Engineer: Which surface of the target does this antibody Fv cover?

Analyst: The target is a DUF2164 domain-containing protein, and the Fv covers a loop and parts of the helices on either side. Nothing here is measured: the structures and all effects on binding are a model's predictions.

Engineer: The target sequence is: MKKLELTEERRVTLRGHLQTLFATEFNERLSDFRADDIIDLMIKTLGPAVYNQAVADVRAHLQGKLDDLDGEVWVEDSH

The starting Fv is: VH: QVQLQESGPGLVKPSETLSLTCSISGVSISSYEWSWIRQSPGKGLEWIGYIFSSGNTNYNPSLKSRLTISVDTSKNQFSLKITSVTAADTAVYYCASEKETKNSLEEYWGQGTPVTVSS VL: EIVLTQSPATLSVSPGGRASLSCRASQSVKFALSWYQQKPGQAPRLVIYGYSKRATDISPRFSGSRSGTDFNLTISRMQSGDFAVYFCQQSLFLPLTFGQGTKLEIK

Computed backbone of the complex, before any changes:
Amino acid sequence: MKKLELTEERRVTLRGHLQTLFATEFNERLSDFRADDIIDLMIKTLGPAVYNQAVADVRAHLQGKLDDLDGEVWVEDSH
Amino acid sequence: QVQLQESGPGLVKPSETLSLTCSISGVSISSYEWSWIRQSPGKGLEWIGYIFSSGNTNYNPSLKSRLTISVDTSKNQFSLKITSVTAADTAVYYCASEKETKNSLEEYWGQGTPVTVSS
Amino acid sequence: EIVLTQSPATLSVSPGGRASLSCRASQSVKFALSWYQQKPGQAPRLVIYGYSKRATDISPRFSGSRSGTDFNLTISRMQSGDFAVYFCQQSLFLPLTFGQGTKLEIK
Repeated sequence: MKKLELTEERRVTLRGHLQTLFATEFNERLSDFRADDIIDLMIKTLGPAVYNQAVADVRAHLQGKLDDLDGEVWVEDSH
Repeated sequence: QVQLQESGPGLVKPSETLSLTCSISGVSISSYEWSWIRQSPGKGLEWIGYIFSSGNTNYNPSLKSRLTISVDTSKNQFSLKITSVTAADTAVYYCASEKETKNSLEEYWGQGTPVTVSS
Repeated sequence: EIVLTQSPATLSVSPGGRASLSCRASQSVKFALSWYQQKPGQAPRLVIYGYSKRATDISPRFSGSRSGTDFNLTISRMQSGDFAVYFCQQSLFLPLTFGQGTKLEIK
């Protein structure tokens, strides 16, 4: 089973976004620890849905390419 | 052991810029959240501002128009600048660090550095 | 801005006695209340965070409690090292704010 993980750079960026949101919308301080908790929850709940949709989209695209290939490599039977 | 040490001029003239640096040893600056606090007889303890590991800052609104907090990760330092100072900015300035975990709060303070604003 | 009002301004307690310090917030700060101890010439030292959790190496003689927006710090069996100025601080709302302090002195 695939584990969904973020790079440190992306995690730090997401912390900043959450911290800005809390300061501007709720006038509240959001610690790095609590920002990470929110991020981890989203990875666990939202992450799989997005990932599986992306896989489905790629599979559909590749199937289309495979369908195109059938017409490209068809060889005329001489009988 | 984590150590924080403030450095900078102890005397600043009115209308000039107060500039302090906090040097950190024992931990990486990127692992903690950092703040500046000052203490004066007139206002007691006053939170100046906070900087997160992301580089985002939260400033006390009473100071924000004159305030910059920044980080230099290569030197493991963070700094404070307050422009256009007046006698009201005379205080002992502390840098502090904080790291929250599920079951604990790690907190470290520097020794403090007095800054006087005087002609 | 959240105002933290500490009382009394000065509290005199005999060694071995019991001190109770009060901090009232102008609105709910939930459980985001810390207590600091400060001795002359020193930086503040965290004693209690999360209104009732003791910081590292703080004696069980220190305890914190909350009733709504009213917070208390209790120090039992007062020792010489406990006489200091104590500040409460809220850490939920921006700007972060401190109370004005309570001086705890020898009776």

Numbering is sequential along each chain, and binder residues are marked VH or VL. The best design so far is our baseline. VL L96 packs against target R29. If we change L to W at position 96, do we lose affinity?

Analyst: Yes, predicted affinity falls. The variant has no reliable binding pose, so the reason is uncertain, but tryptophan may be too bulky beside R29.

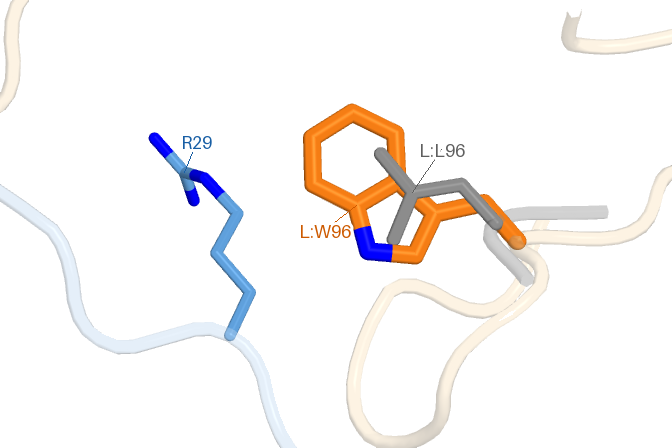
VL L to W at position 96 beside target R29, with the old side chain gray, the new one orange and the target blue. Dashes in these pictures mark polar contacts in a single prediction; only those that persist from model to model count as bonds in the text.

Engineer: VL L92 and F93 both lie against target E28, and L92 has a backbone hydrogen bond to target R29. Where does the variant with L to P at 92 and F to Y at 93 land?

Analyst: On par with the baseline in the predictions, so neither change stays. P92 keeps the backbone bond but leaves E28, while Y93 still touches it. VL K30 gains a salt bridge to E28, perhaps compensating.

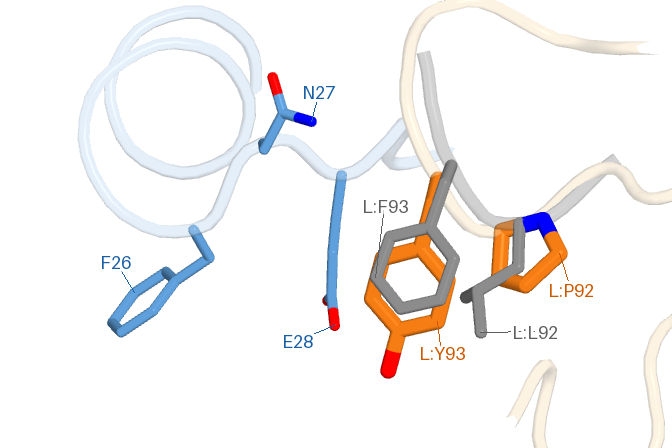
VL L to P at 92 and F to Y at 93, with target F26, N27 and E28.

Engineer: VH Y50 packs on and hydrogen-bonds to target R29, and VH F52 contacts target Q19 and R29. Do Y to L at 50 and F to D at 52 weaken the interaction?

Analyst: Yes, the modelled interaction weakens. L50 keeps only the packing, D52 touches only Q19, and VH E33 and N56 each lose a contact. Aspartate may sit poorly near the target's acidic D32, but this pair cannot separate the two effects.

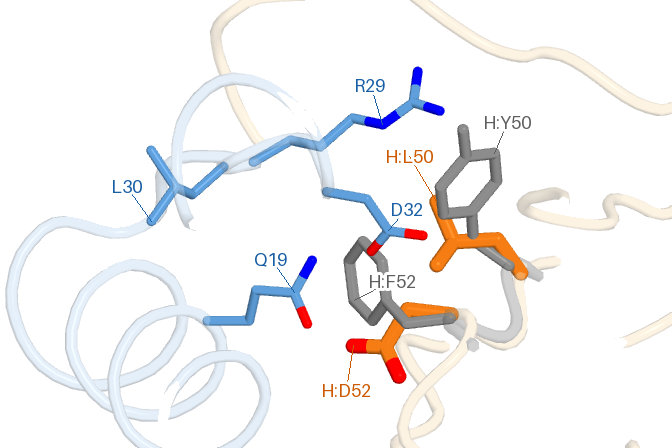
VH Y to L at 50 and F to D at 52, with target Q19, R29, L30 and D32.

Engineer: VH K102 rests on target F33. If we change K to R at 102, do we lose affinity?

Analyst: No, predicted affinity is about the same, and the baseline stands. Arginine keeps F33 and adds a salt bridge to target D37. At the edge of the site, water probably competes with such a pairing.

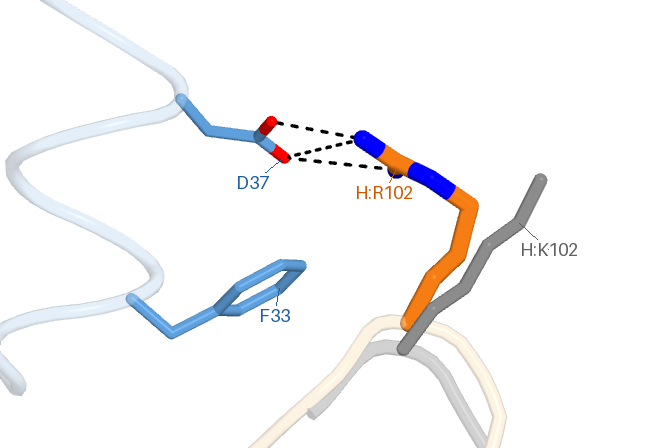
VH K to R at 102, with target F33 and D37.

Engineer: VH S53 hydrogen-bonds to target R15 and D32. VL L94 contacts target A23, N27, E28 and R29, with backbone bonds to N27. Where do S to T at 53 and L to F at 94 put us?

Analyst: Level with the baseline by prediction, so we keep neither. F94 reproduces leucine's contacts, suggesting room for a ring. T53 keeps the D32 bond and packs there, but loses R15, and VH N56 and VL L92 each shed a contact.

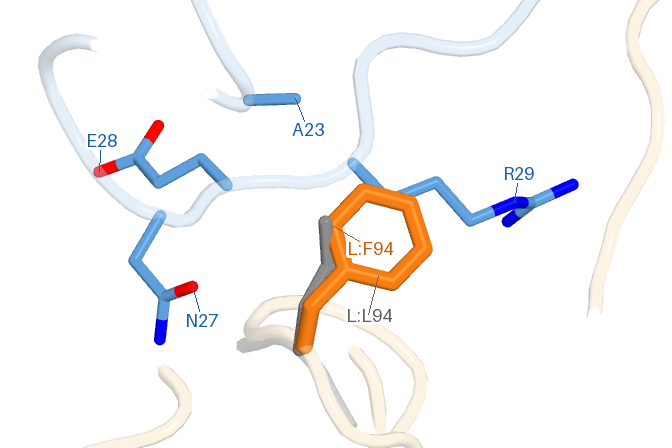
VL L to F at 94, with target A23, N27, E28 and R29.

Engineer: VH F52 lies against target Q19 and R29, while VL S91 only grazes R29. Do F to Y at 52 and S to D at 91 weaken the interaction?

Analyst: No, it is predicted to tighten, and both changes enter the baseline. Y52 keeps the old contacts, packs on target L30 and hydrogen-bonds to its backbone. D91 gives R29 a salt bridge and a backbone hydrogen bond. An acid plausibly suits an arginine so surrounded by binder, though neither change has separate credit.

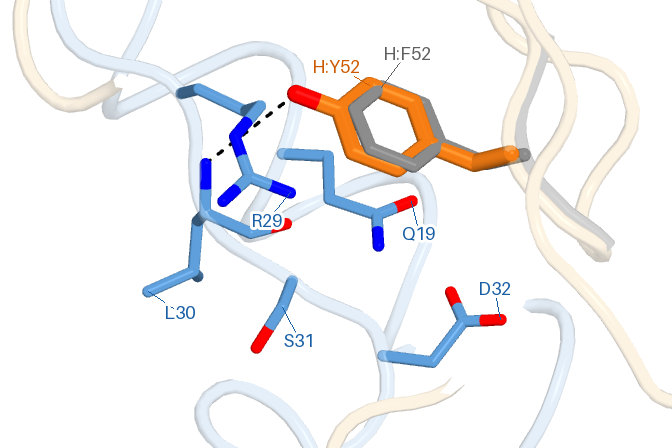
VH F to Y at 52, with target Q19, R29, L30, S31 and D32.

Engineer: Back to VL L92 and F93, both on target E28, with L92's backbone bonded to R29. If we change L to M at 92 and F to Y at 93, do we lose affinity?

Analyst: Yes, computed affinity drops. Both still touch E28, but the backbone bond disappears and VL L96 loses R29. Since Y93 is tolerated alongside proline, methionine is the likelier culprit, although the baseline differs.

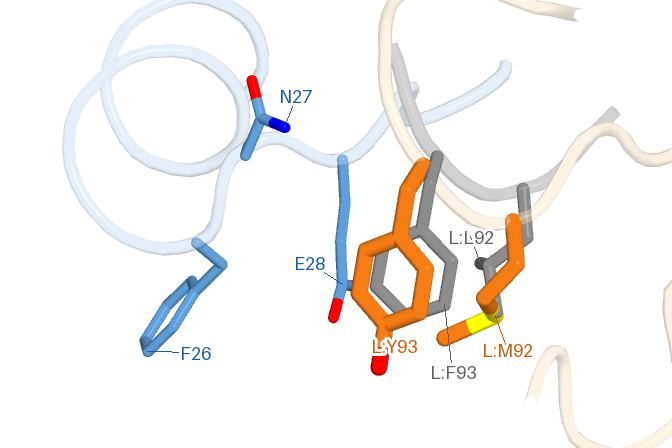
VL L to M at 92 and F to Y at 93, with target F26, N27 and E28.

Engineer: VH S53 bonds to target R15 and D32, and VL L96 packs on target R29. Where does the variant with S to E at 53 and L to I at 96 land?

Analyst: Below the baseline, as modelled. E53 touches target V12 and forms a salt bridge with R15, but sits near the acidic E8 and D32. I96 hardly reaches R29, and VH Y52 and S54 lose contacts. Charge repulsion and looser packing could both contribute.

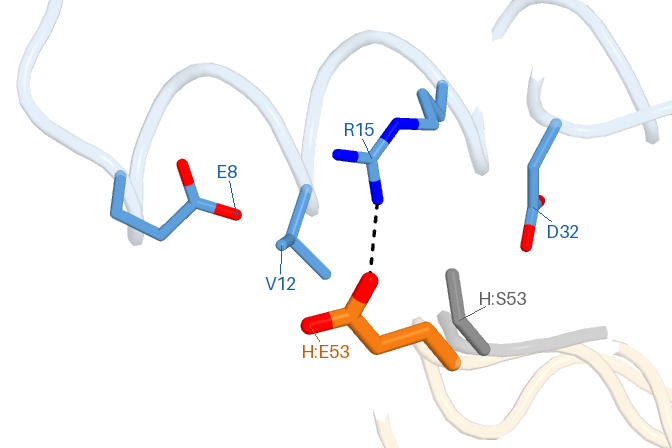
VH S to E at 53, with target E8, V12, R15 and D32.

Engineer: VH E100 hydrogen-bonds to target S31, packs on F33 and R34, and forms a salt bridge with R34. Does E to W at 100 weaken the interaction?

Analyst: Yes, the predicted interaction is weaker. Tryptophan lies against S31 and F33 without either polar bond, and VH E33 loses a salt bridge it makes to target R29 in this baseline. Bulk apparently cannot replace the carboxylate.

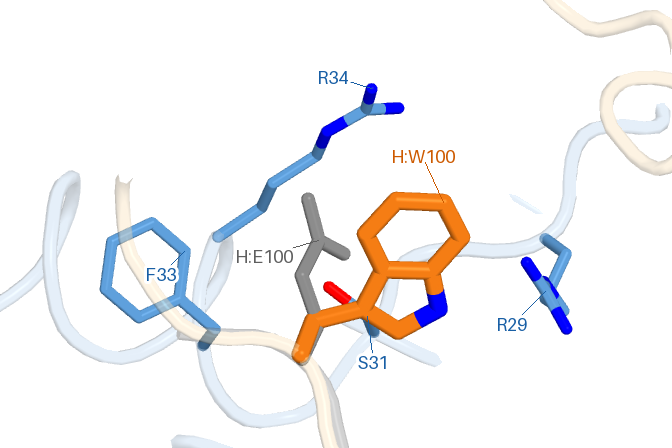
VH E to W at 100, with target R29, S31, F33 and R34.

Engineer: VH S54 hydrogen-bonds to target Q19, and VH E100 holds target S31, F33 and R34. If we change S to T at 54 and E to N at 100, do we lose affinity?

Analyst: Yes, predicted affinity falls steeply. T54 keeps its bond and adds packing on target R15 and G16, but VH S53 loses its R15 bond and VH N56 its G16 packing. The shorter, neutral N100 just brushes S31 and F33. Both sites may share the cost.

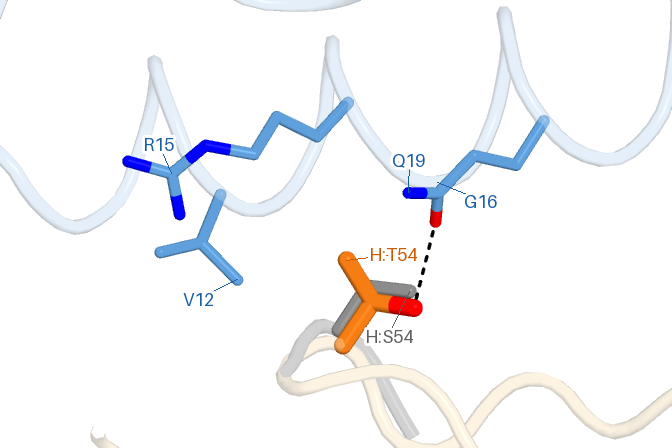
VH S to T at 54, with target V12, R15, G16 and Q19.

Engineer: VH E33 pairs with target R29, packs on S31 and D32, and bonds to D32's backbone despite their like charges. VH Y52 contacts target Q19, R29 and L30. Where do E to Y at 33 and Y to Q at 52 put us?

Analyst: Under the baseline in the predictions. Y33 packs on and hydrogen-bonds to R29 but gives up the salt bridge, S31 and D32. Q52 keeps Q19 and the L30 backbone bond, while VH Y50 and S53 each lose a hydrogen bond. Removing an acid from R29 is a plausible cause, though not isolated.

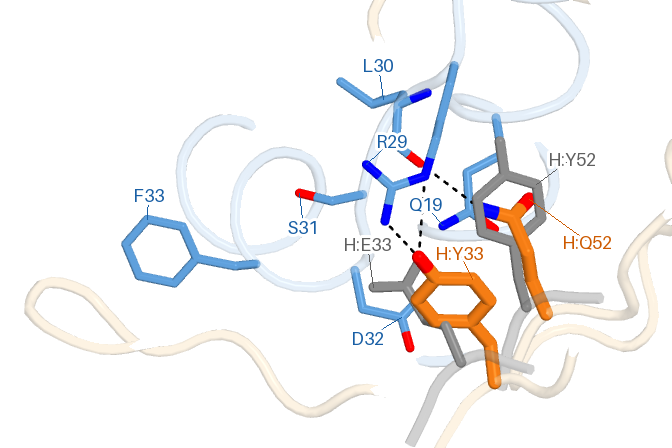
VH E to Y at 33 and Y to Q at 52, with target Q19 and R29 through F33.

Engineer: VH K102 still rests on target F33. On this baseline, does K to R at 102 weaken the interaction?

Analyst: No, the modelled interaction is essentially unaffected, and lysine stays. Arginine again keeps F33 and reaches target D37, so that salt bridge seems to add little.

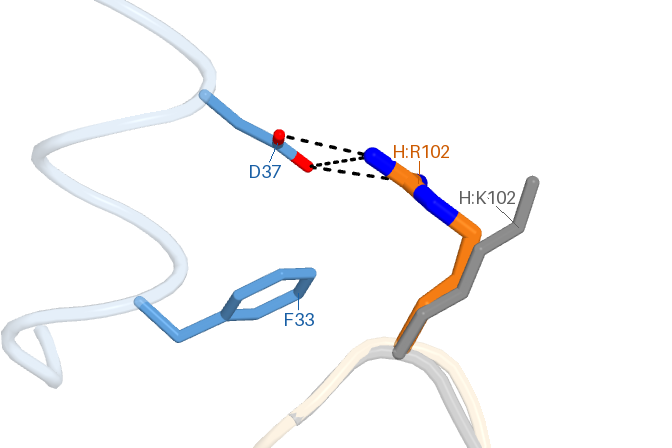
VH K to R at 102, with target F33 and D37.

Engineer: VH E100 binds target S31, F33 and R34, and VL L92 meets target E28 and R29. If we change E to N at 100 and L to F at 92, do we lose affinity?

Analyst: Yes, expected affinity declines. F92 preserves leucine's contacts, whereas N100 keeps only F33, and VH Y52 loses its bond to target L30. That points to the missing glutamate, consistent with the tryptophan result.

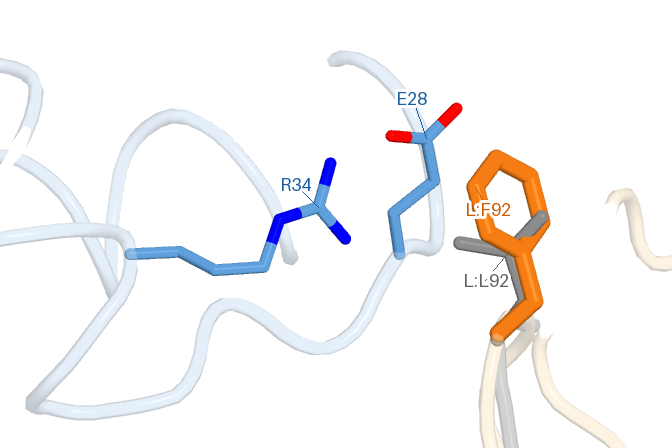
VL L to F at 92, with target E28 and R34.

Engineer: VH E33 contacts target R29, S31 and D32, and VL L92 contacts target E28 and R29. Where does the variant with E to V at 33 and L to N at 92 land?

Analyst: Far below the baseline by prediction, with no trustworthy pose from which to read contacts. Valine cannot supply glutamate's charge or side-chain hydrogen bond, which may matter, but asparagine could also contribute.

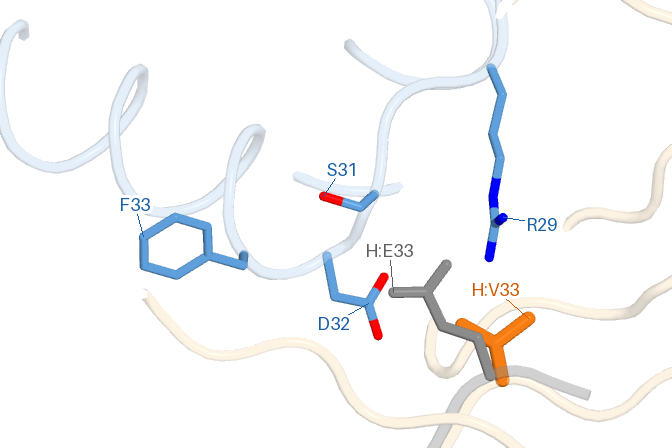
VH E to V at 33, with target R29, S31, D32 and F33.

Engineer: VH Y52 packs on target Q19, R29 and L30 and bonds to L30's backbone. Does Y to P at 52 weaken the interaction?

Analyst: No, predicted binding hardly moves, and tyrosine stays. Proline touches only Q19, and VH Y50 loses its hydrogen bond to R29. The contacts don't explain this tolerance, but it suggests the aromatic ring is dispensable and that VL D91 may account for much of the earlier gain.

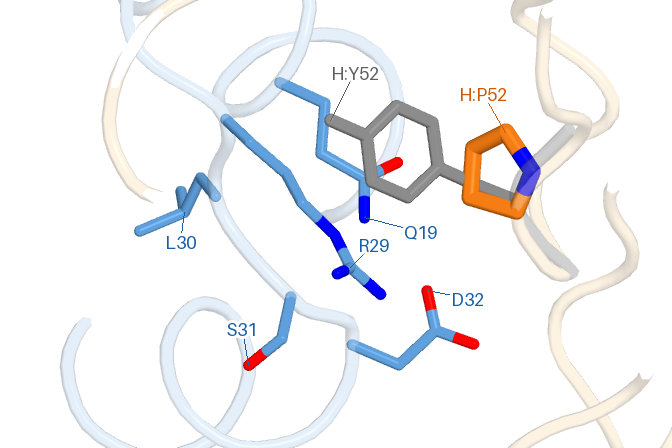
VH Y to P at 52, with target Q19, R29, L30, S31 and D32.

Engineer: VH Y50 packs on and hydrogen-bonds to target R29. If we change Y to L at 50 alone, do we lose affinity?

Analyst: No, we gain predicted affinity, and L50 joins the baseline. Leucine keeps the packing without the hydrogen bond, and VH S54 gains contact with target R15. With acids around R29, the hydroxyl may be redundant and a smaller side chain may fit better. The earlier loss with L50 could reflect VH D52 or the absence of VL D91.

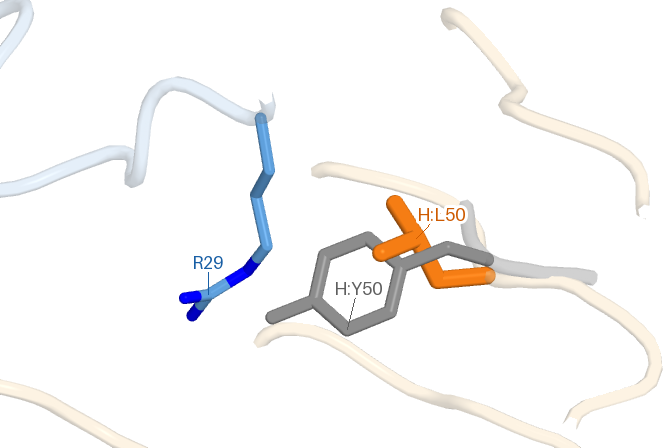
VH Y to L at 50, with target R29.

Engineer: VH N56 packs on target G16 and hydrogen-bonds to its backbone and to T20. VL A32 has no consistent target contact. Where do N to V at 56 and A to F at 32 put us?

Analyst: Above the baseline in the predictions, so both are kept. V56 gives up the hydrogen bonds but still covers G16, and VL F32 packs against target R34. Valine may suit the flat spot glycine leaves on a helix, and aromatic rings often pack well on arginine. Their shares are unknown.

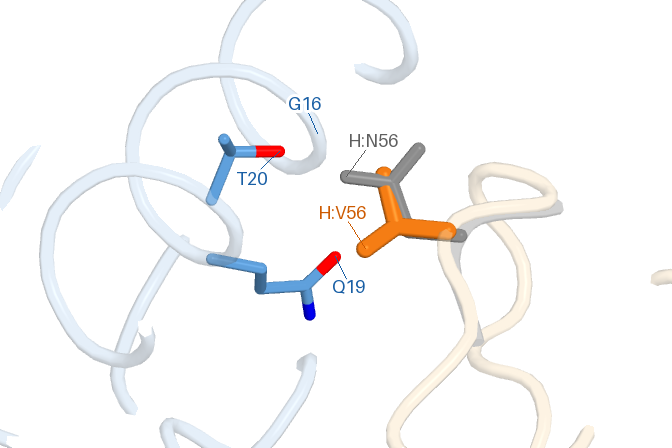
VH N to V at 56, with target G16, Q19 and T20.

Engineer: Which design is best overall?

Analyst: The one carrying VH L50, Y52 and V56 with VL F32 and D91. It is predicted to bind far better than the start, with a confidently modelled interface.

Its sequence is: VH: QVQLQESGPGLVKPSETLSLTCSISGVSISSYEWSWIRQSPGKGLEWIGLIYSSGVTNYNPSLKSRLTISVDTSKNQFSLKITSVTAADTAVYYCASEKETKNSLEEYWGQGTPVTVSS VL: EIVLTQSPATLSVSPGGRASLSCRASQSVKFFLSWYQQKPGQAPRLVIYGYSKRATDISPRFSGSRSGTDFNLTISRMQSGDFAVYFCQQDLFLPLTFGQGTKLEIK

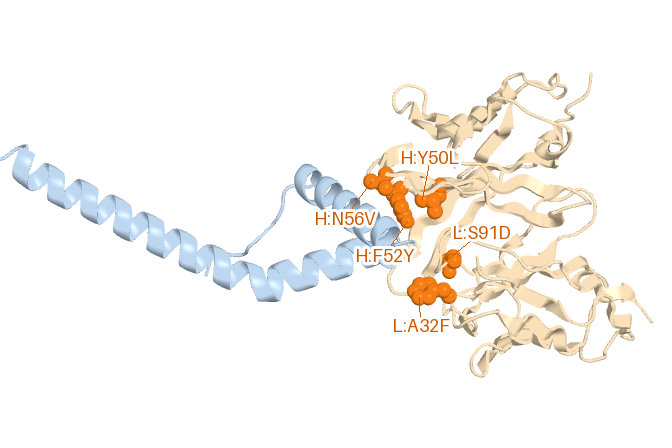
The final complex, with the target pale blue, the binder pale orange and the side chains that differ from the start as orange spheres.

Engineer: What does this target want from a binder?

Analyst: The predictions favor enclosing target R29 with acids at VH 33, VH 98 and VL 91, and with leucines at VH 50 and VL 96. VL 92 to 94 hold the target's N27 to R29 through nonpolar packing and backbone bonds. Glutamate is favored at VH 100, where it bonds to target S31, although its R34 salt bridge is absent from the final model, in which VL F32 covers that arginine.

The small serines at VH 53 and 54 suit target R15, Q19 and D32, and valine at VH 56 fits over target G16. VH 52 takes tyrosine or proline, and VH 102 either lysine or arginine. The predictions argue against tryptophan at VL 96 and replacing VH E100, and, from paired changes only, against replacing VH E33 or putting acids at VH 52 or 53, near the target's D32.